Student: The target is glycine cleavage system H protein: MNTPSNLKYAKSDEWFDPATGKVGITDFAQSQLSDIVFVEILVEEGEDITAGKPIASVESVKASAEIYAPASGKVSKVNQGVVEKPELINSDPFGEAWLIQLDGGTAGDLMDSSAYEADSASRAH

The starting nanobody, numbered sequentially, is: EVQLVESGGGLVQTGDSLRLSCAASGSTPPEYLMAWFRQAPGKQRELVARVRPDGTIKYADFAKVRFTISRDTAKQTVYLQMSSLRPEDTAVYYCAVFTRYGAYWGQGTQVTVSS

Predicted complex (target, then binder):
Amino acid sequence: MNTPSNLKYAKSDEWFDPATGKVGITDFAQSQLSDIVFVEILVEEGEDITAGKPIASVESVKASAEIYAPASGKVSKVNQGVVEKPELINSDPFGEAWLIQLDGGTAGDLMDSSAYEADSASRAH
Amino acid sequence: EVQLVESGGGLVQTGDSLRLSCAASGSTPPEYLMAWFRQAPGKQRELVARVRPDGTIKYADFAKVRFTISRDTAKQTVYLQMSSLRPEDTAVYYCAVFTRYGAYWGQGTQVTVSS
């Protein structure tokens, strides 16, 4: 499992990059879901959002999941690339598969990479 | 490989109806989801409706009263019936098929609704 040290992590398996404002789901999350076949973004560019708000819905061959905002801020961009190619979530969850980008993002209650690795390992199976 | 051809777009008046068609051809993988998206000038592409292989349907809020998605499995075709069209429905409408092997998109069909 890959858990980049420069990111912050929500218990609900979202990552937030404080340097760029980008948001996505973790390598742990995509591994638990298996092949992602569909992504819907639930927020629009220009929208102000609060941490904990649903921002996306993903569907895999196994399950559906809602994705929650790990930070509060204004949505500056929505990633059309991941909507067009949902499988990027499986192959590049921290790179090309970012979901939204926030301006002035204020983190919610987030973990560093060490804490997230411990938390997600306790939930594996 | 799946190939998608949309048709049925055009210029219509406020209040009119249109039916969009999307024919899927080629080697279709099993267990695929079909969807309609739309993109207006300067806007992000947004879901209109999708149908799962088991027949389960979801509509975007703006679509669930006025639009109906349906499929003809014998013809591998999905339809979007649009009624009570409004100028804000003006967009390029895209058909898409989502599979475990990837997503496939059509080239889009223009719908323009004049006031």
């Amino acid at each position: 499992m890959n858990t980049p040290s420069n990111l912050k992590y929500a218990k609900s398996d979202e990552w937030f990059d404080p340097a760029t404002g980008k948001v996505g789901i973790t390598d742990f999350a995509q591994s638990q879901l298996s092949d992602i076949v569909f992504v819907e973004i639930l927020v629009e560019e220009g929208e102000d959002i609060t941490a904990g708000k649903p921002i996306a819905s993903v569907e895999s061959v196994k399950a559906s999941a809602e994705i929650y905002a790990p930070a509060s801020g204004k949505v500056s961009k929505v990633n059309q690339g991941v909507v067009e190619k949902p499988e990027l979530i499986n192959s590049d969850p921290f790179g090309e598969a970012w979901l939204i980008q926030l301006d002035g993002g204020t983190a919610g209650d987030l973990m560093d990479s060490s804490a997230y690795e411990a938390d997600s390992a306790s939930r594996a199976h | 490989e799946v190939q998608l051809v949309e048709s049925g777009g055009g210029l219509v008046q406020t209040g009119d109806s249109l039916r969009l068609s999307c024919a899927a051809s080629g080697s279709t993988p099993p267990e695929y989801l079909m969807a309609w998206f739309r993109q207006a000038p300067g806007k992000q592409r947004e879901l209109v409706a999708r149908v799962r292989p088991d027949g389960t349907i979801k509509y975007a809020d703006f679509a669930k009263v006025r639009f109906t998605i349906s499929r003809d499995t014998a013809k591998q075709t999905v339809y979007l019936q649009m009624s009570s069209l409004r100028p804000e429905d003006t967009a390029v409408y895209y058909c898409a098929v989502f599979t475990r092997y990837g997503a496939y998109w059509g080239q889009g069909t223009q719908v323009t609704v004049s006031s």

Tutor: All structures here are computed models, so every effect on binding is a prediction, not a measurement.

Student: The binder's Arg52, in CDR2, forms a salt bridge with the target's Glu59. Does R52Y reduce affinity?

Tutor: Yes, predicted affinity falls, and no reliable pose emerges. Neutral tyrosine presumably cannot replace the charge pairing.

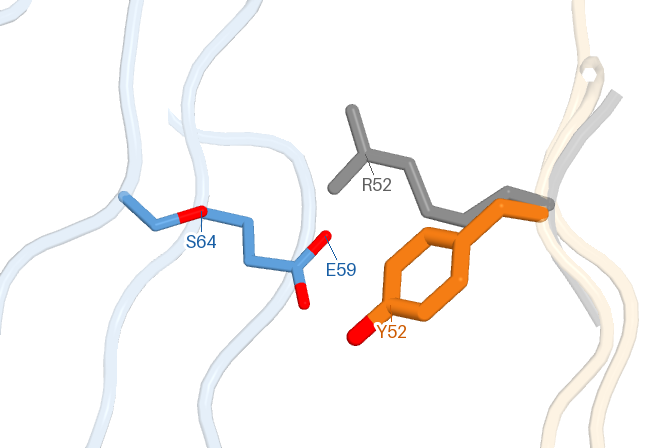
R52Y on the earlier pose near Glu59 and Ser64, with the old side chain gray, the new one orange and target residues blue. Throughout, dashed lines are the polar contacts of just the one model drawn; the discussion ignores those that don't recur across predictions.

Student: Gly102 in CDR3 grazes the target's Glu87. Could G102W give a tighter hold?

Tutor: No, the modeled hold is looser and the placement uncertain. Tryptophan may be too bulky, or the loop may need glycine's flexibility.

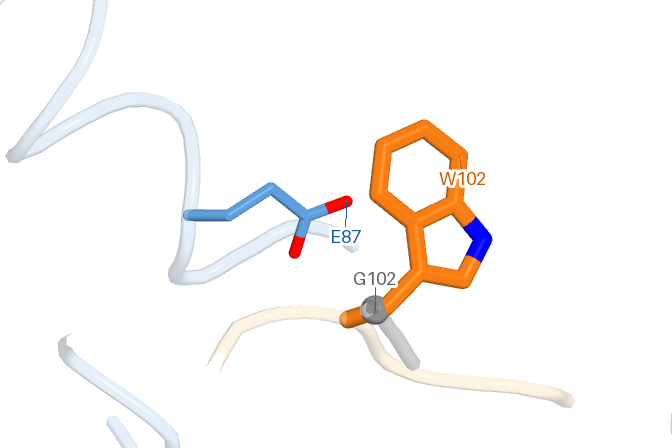
G102W on the earlier pose, beside Glu87.

Student: Neighboring Ala103 lightly brushes the target's Glu84, Pro86 and Glu87. What is expected of A103S?

Tutor: Likely improved binding, so it becomes the baseline. Ser103 hydrogen-bonds to Glu84's backbone, and its own backbone bonds to Glu87. A small hydroxyl seems to suit this polar spot. Elsewhere, the binder's Gln44 gains a hydrogen bond to Glu45.

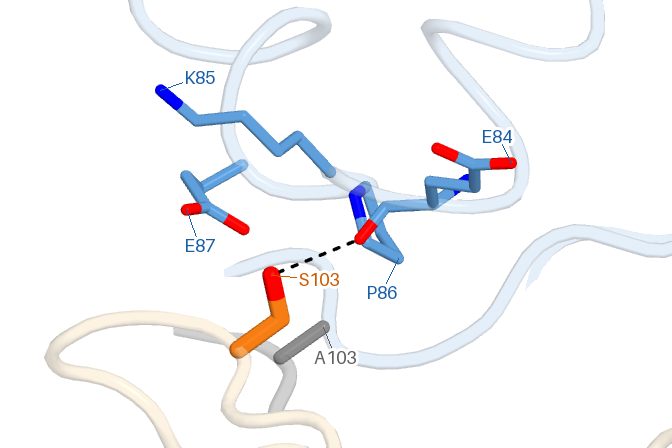
A103S with target residues Glu84, Lys85, Pro86 and Glu87.

Student: Leu33 in CDR1 rests against the target's Phe38, Gly102 skims Glu87, and Ser103 makes those hydrogen bonds. Does L33V+G102R+S103Y reduce affinity?

Tutor: Yes, sharply in the prediction, with no dependable pose. Larger residues may crowd CDR3, but no single mutation can be blamed.

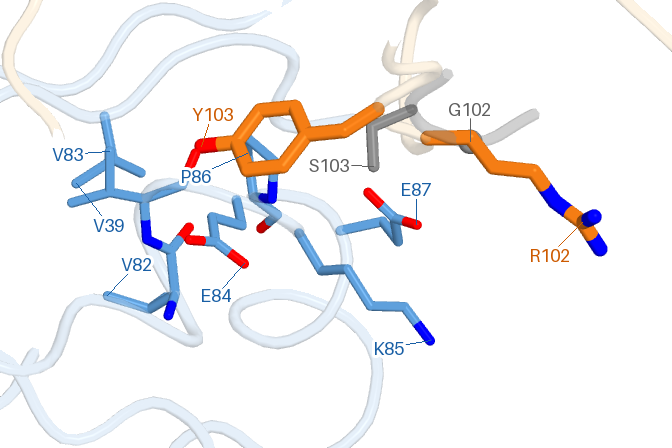
S103Y and G102R on the earlier pose, near target residues including Glu84, Pro86 and Glu87.

Student: Arg50 in CDR2 lies against the target's Phe38 and pairs with Glu59. Could R50D tighten the hold?

Tutor: No, a far looser hold is predicted, without a settled pose. Aspartate probably repels Glu59 and is too short to cover Phe38.

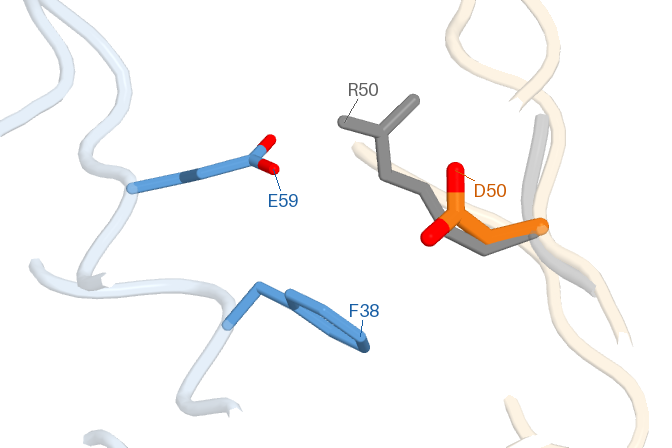
R50D on the earlier pose, with Phe38 and Glu59.

Student: Arg50 and Arg52 share Glu59, while Phe98 in CDR3 contacts the target's Val37, Phe38 and Pro86. What is the outlook for R50Q+R52N+F98L?

Tutor: Binding is likely much impaired, and the model cannot place the binder reliably. Losing both the charges and the aromatic ring could contribute.

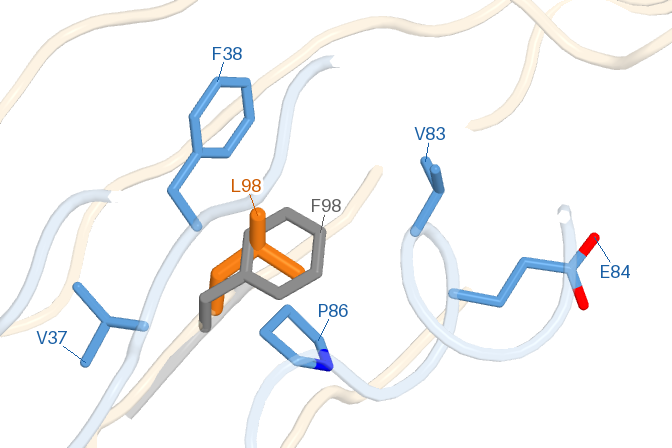
F98L on the earlier pose, among Val37, Phe38, Val83, Glu84 and Pro86.

Student: Does R50H, replacing only the arginine against Phe38 and Glu59, reduce affinity?

Tutor: Yes, the computed drop is large, and no convincing pose remains. Histidine is shorter and mostly neutral, so the site seems to need reach and positive charge.

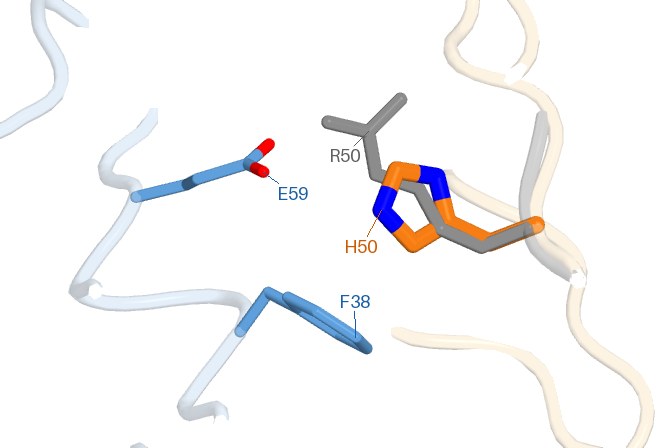
R50H on the earlier pose, with Phe38 and Glu59.

Student: Lys58 in CDR2 makes a salt bridge with the target's Glu40. Could K58F give a tighter hold?

Tutor: No, the expected hold is much looser, with no trustworthy pose. A nonpolar ring likely leaves Glu40 without a partner.

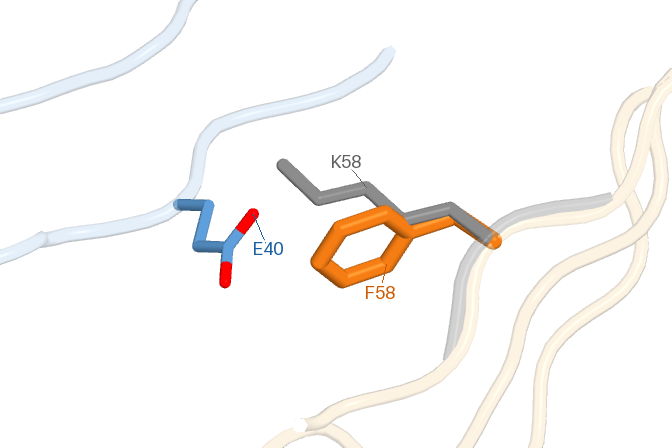
K58F on the earlier pose, beside Glu40.

Student: The binder's Arg52, Lys58 and Arg100 pair with Glu59, Glu40 and Asp35, respectively. How should R52S+K58G+R100I compare with the baseline?

Tutor: Likely far weaker, with no clear docking position. Stripping positive charges from an acidic interface is a plausible cause, though their shares cannot be separated.

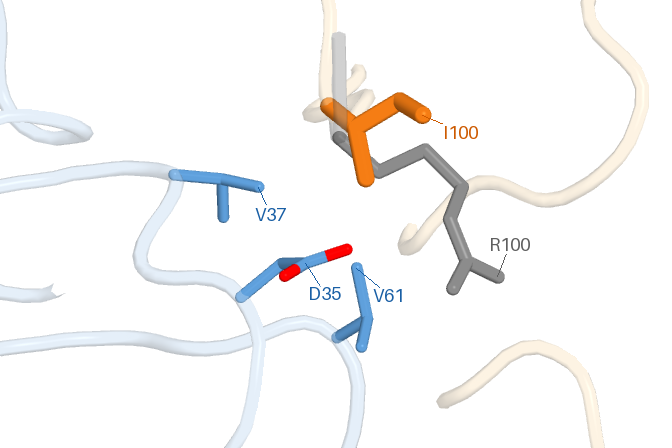
R100I with target residues Asp35, Val37 and Val61.

Student: Does F98I alone reduce affinity, given Phe98's contacts with Val37, Phe38 and Pro86?

Tutor: Yes, predicted affinity drops steeply and the pose becomes unreliable. Being hydrophobic is apparently not enough: branched isoleucine may not fill the space as a flat ring does.

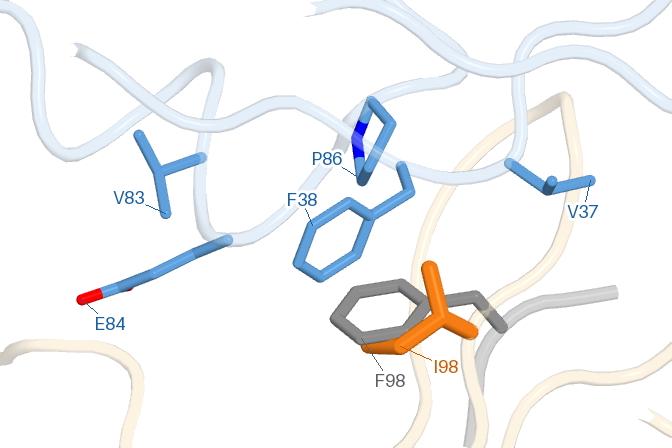
F98I on the earlier pose, among Val37, Phe38, Val83, Glu84 and Pro86.

Student: Could R52W, at the arginine paired with Glu59, tighten the hold?

Tutor: No, the modeled hold is far looser, without a credible pose. As with tyrosine, aromatic bulk seems a poor substitute for charge.

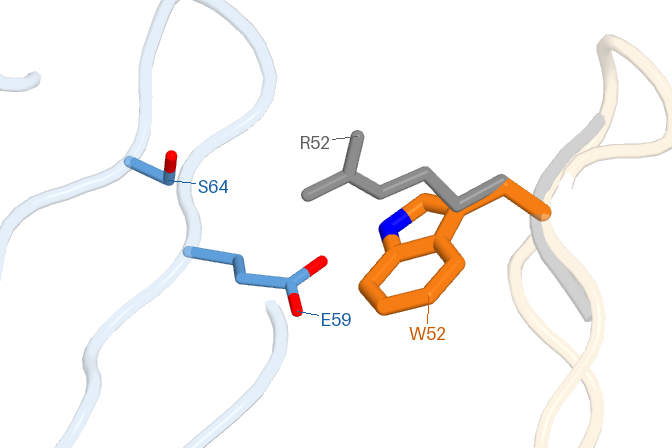
R52W on the earlier pose, near Glu59 and Ser64.

Student: Leu33 and Phe98 both touch the target's Phe38, and Ser103 bonds to Glu84 and Glu87. What is expected of L33A+F98M+S103K?

Tutor: Likely much impaired binding, with the placement unresolved. Thinner packing around Phe38 or crowding at position 103 could each be responsible.

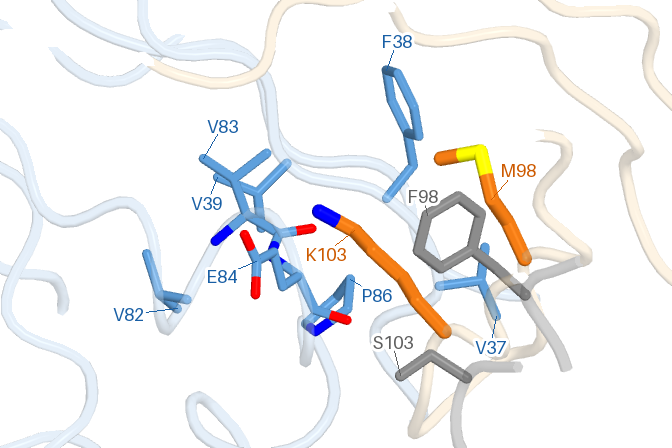
S103K and F98M on the earlier pose, near target residues including Phe38, Glu84 and Pro86.

Student: Arg100 in CDR3 leans on the target's Asp35 and forms a salt bridge with it. Does R100E reduce affinity?

Tutor: No, predicted affinity stays about the same, and the baseline keeps arginine. The pose shifts, leaving Glu100 just brushing the target's Val61. The binder's Leu33 moves from Phe38 to Val61, and Arg52 hydrogen-bonds to the backbone of Ser60 and Val61. Its Gln44 loses the bond to Glu45, and Arg45 a salt bridge with Glu84. The gains may offset the losses.

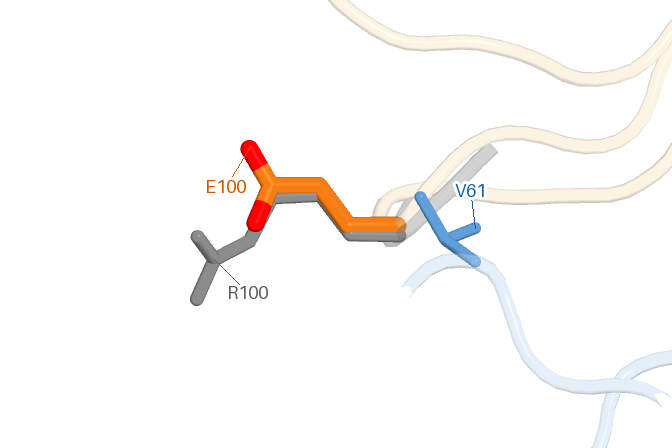
R100E near Val61, with the old binder laid onto the new pose.

Student: Leu33 touches Phe38, Lys58 pairs with Glu40, and Tyr101 in CDR3 has no lasting target contact. Could L33I+K58R+Y101A tighten the hold?

Tutor: Yes, a tighter hold is predicted, and all three mutations join the baseline. Ile33 contacts Val37 as well as Phe38, and Arg58 keeps the salt bridge. Ala101 makes no stable contact, and Ser103 loses its bond to Glu84. Broader hydrophobic packing with the charge preserved may help, but no mutation is isolated.

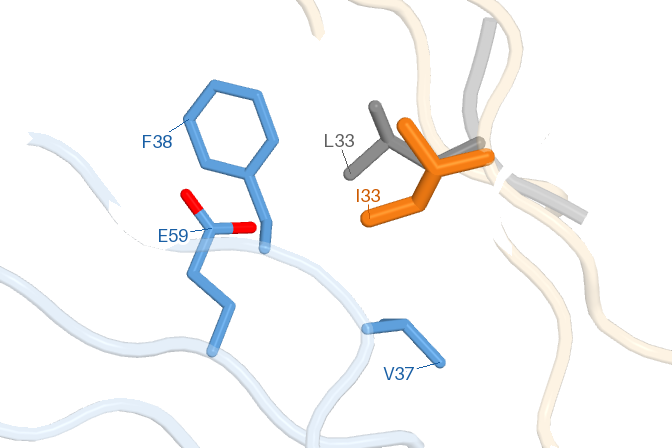
L33I with target residues Val37, Phe38 and Glu59.

Student: Pro53 in CDR2 has no persistent contact with the target. What is the expected outcome of P53D?

Tutor: Likely improved binding, so it is carried forward. Asp53 also stays off the target, although the binder's Glu31 now touches Val61. The loop may settle differently, but the contacts do not clearly explain the gain.

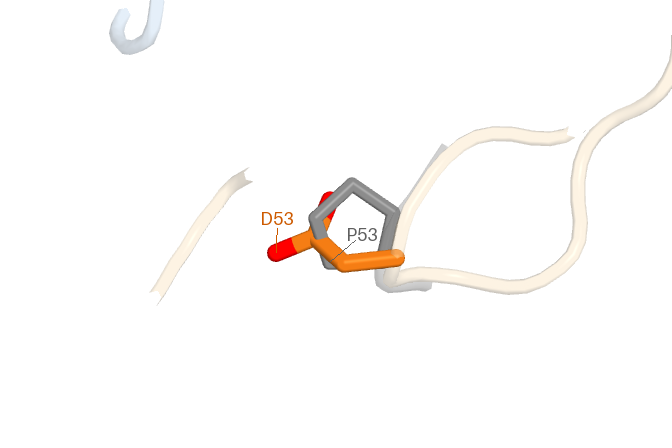
P53D, with no target residue close enough to draw.

Student: Neither Thr28 nor Tyr32, both in CDR1, touches the target consistently. Does T28I+Y32I reduce affinity?

Tutor: No, it raises predicted affinity, and both enter the baseline. Ile32 settles against the target's Val37, while Ile28 makes no regular contact. Ser103 regains its bond to Glu84, Arg100 shifts its packing from Asp35 to Val61, and Glu31 leaves Val61. Extra cover for hydrophobic Val37 is a plausible reason, though the two mutations are not separated.

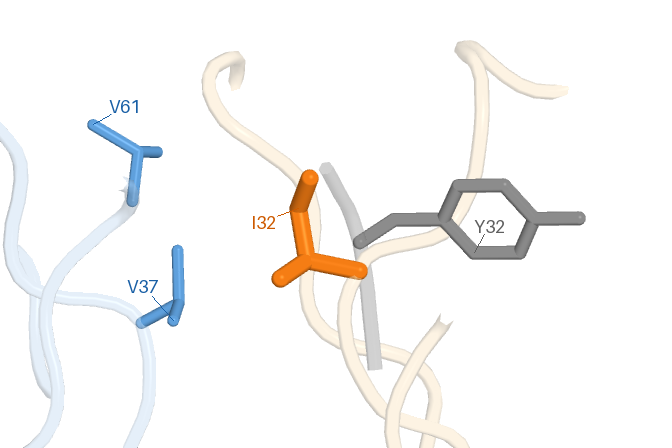
Y32I with target residues Val37 and Val61.

Student: Ser103 hydrogen-bonds to the backbone of the target's Glu84. Could S103D give a tighter hold?

Tutor: No, the expected hold is far looser, and no reliable pose is found. Aspartate cannot donate that bond as a hydroxyl can, and nearby Glu84 and Glu87 probably repel it.

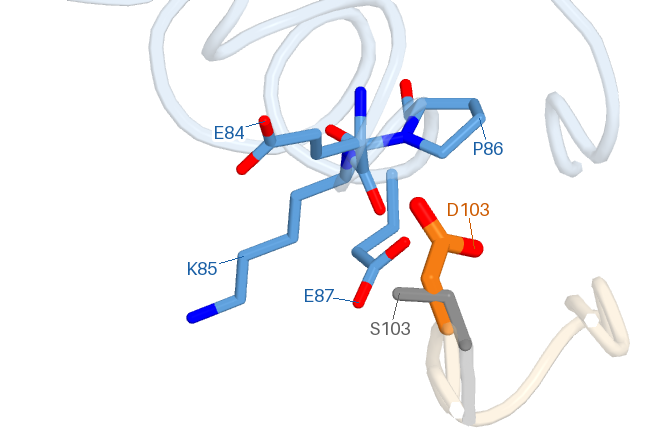
S103D on the earlier pose, near Glu84, Lys85, Pro86 and Glu87.

Student: Which design is best overall?

Tutor: The one carrying T28I+Y32I+L33I+P53D+K58R+Y101A+A103S. It is predicted to bind far better than the start, with a confidently modeled interface: EVQLVESGGGLVQTGDSLRLSCAASGSIPPEIIMAWFRQAPGKQRELVARVRDDGTIRYADFAKVRFTISRDTAKQTVYLQMSSLRPEDTAVYYCAVFTRAGSYWGQGTQVTVSS

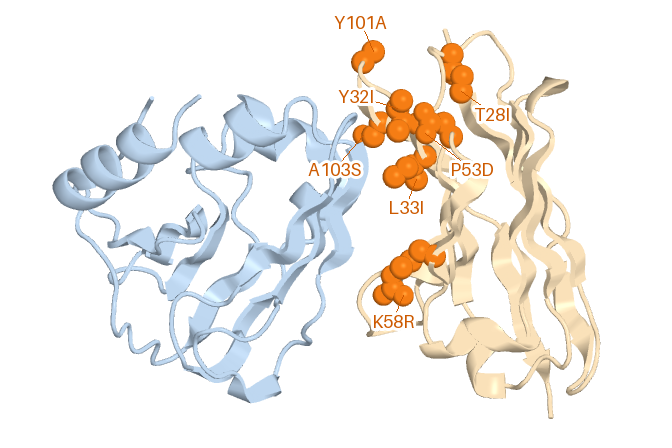
The final complex, with the target pale blue, the binder pale orange and side chains that differ from the start as orange spheres.

Student: What does this target want from a binder?

Tutor: The predictions favor hydrophobic cover for its Val37 and Phe38. The binder's Phe98 supplies an aromatic ring, joined by Ile32, Ile33 and framework Leu47, though the isoleucines arrive only alongside other mutations.

Around that patch, they favor long, positive side chains: Arg50 and Arg52 for the target's Glu59, and arginine or lysine at binder position 58 for Glu40. Arg100's pairing with Asp35 appears more negotiable.

Near the target's Glu84, they favor a small hydrogen-bond donor, Ser103. Framework Arg45 and Trp105 also engage Glu84, but no variant tests them.

They argue against aromatics at binder positions 52 and 58, aspartate or histidine at 50, isoleucine at 98, tryptophan at 102 and aspartate at 103.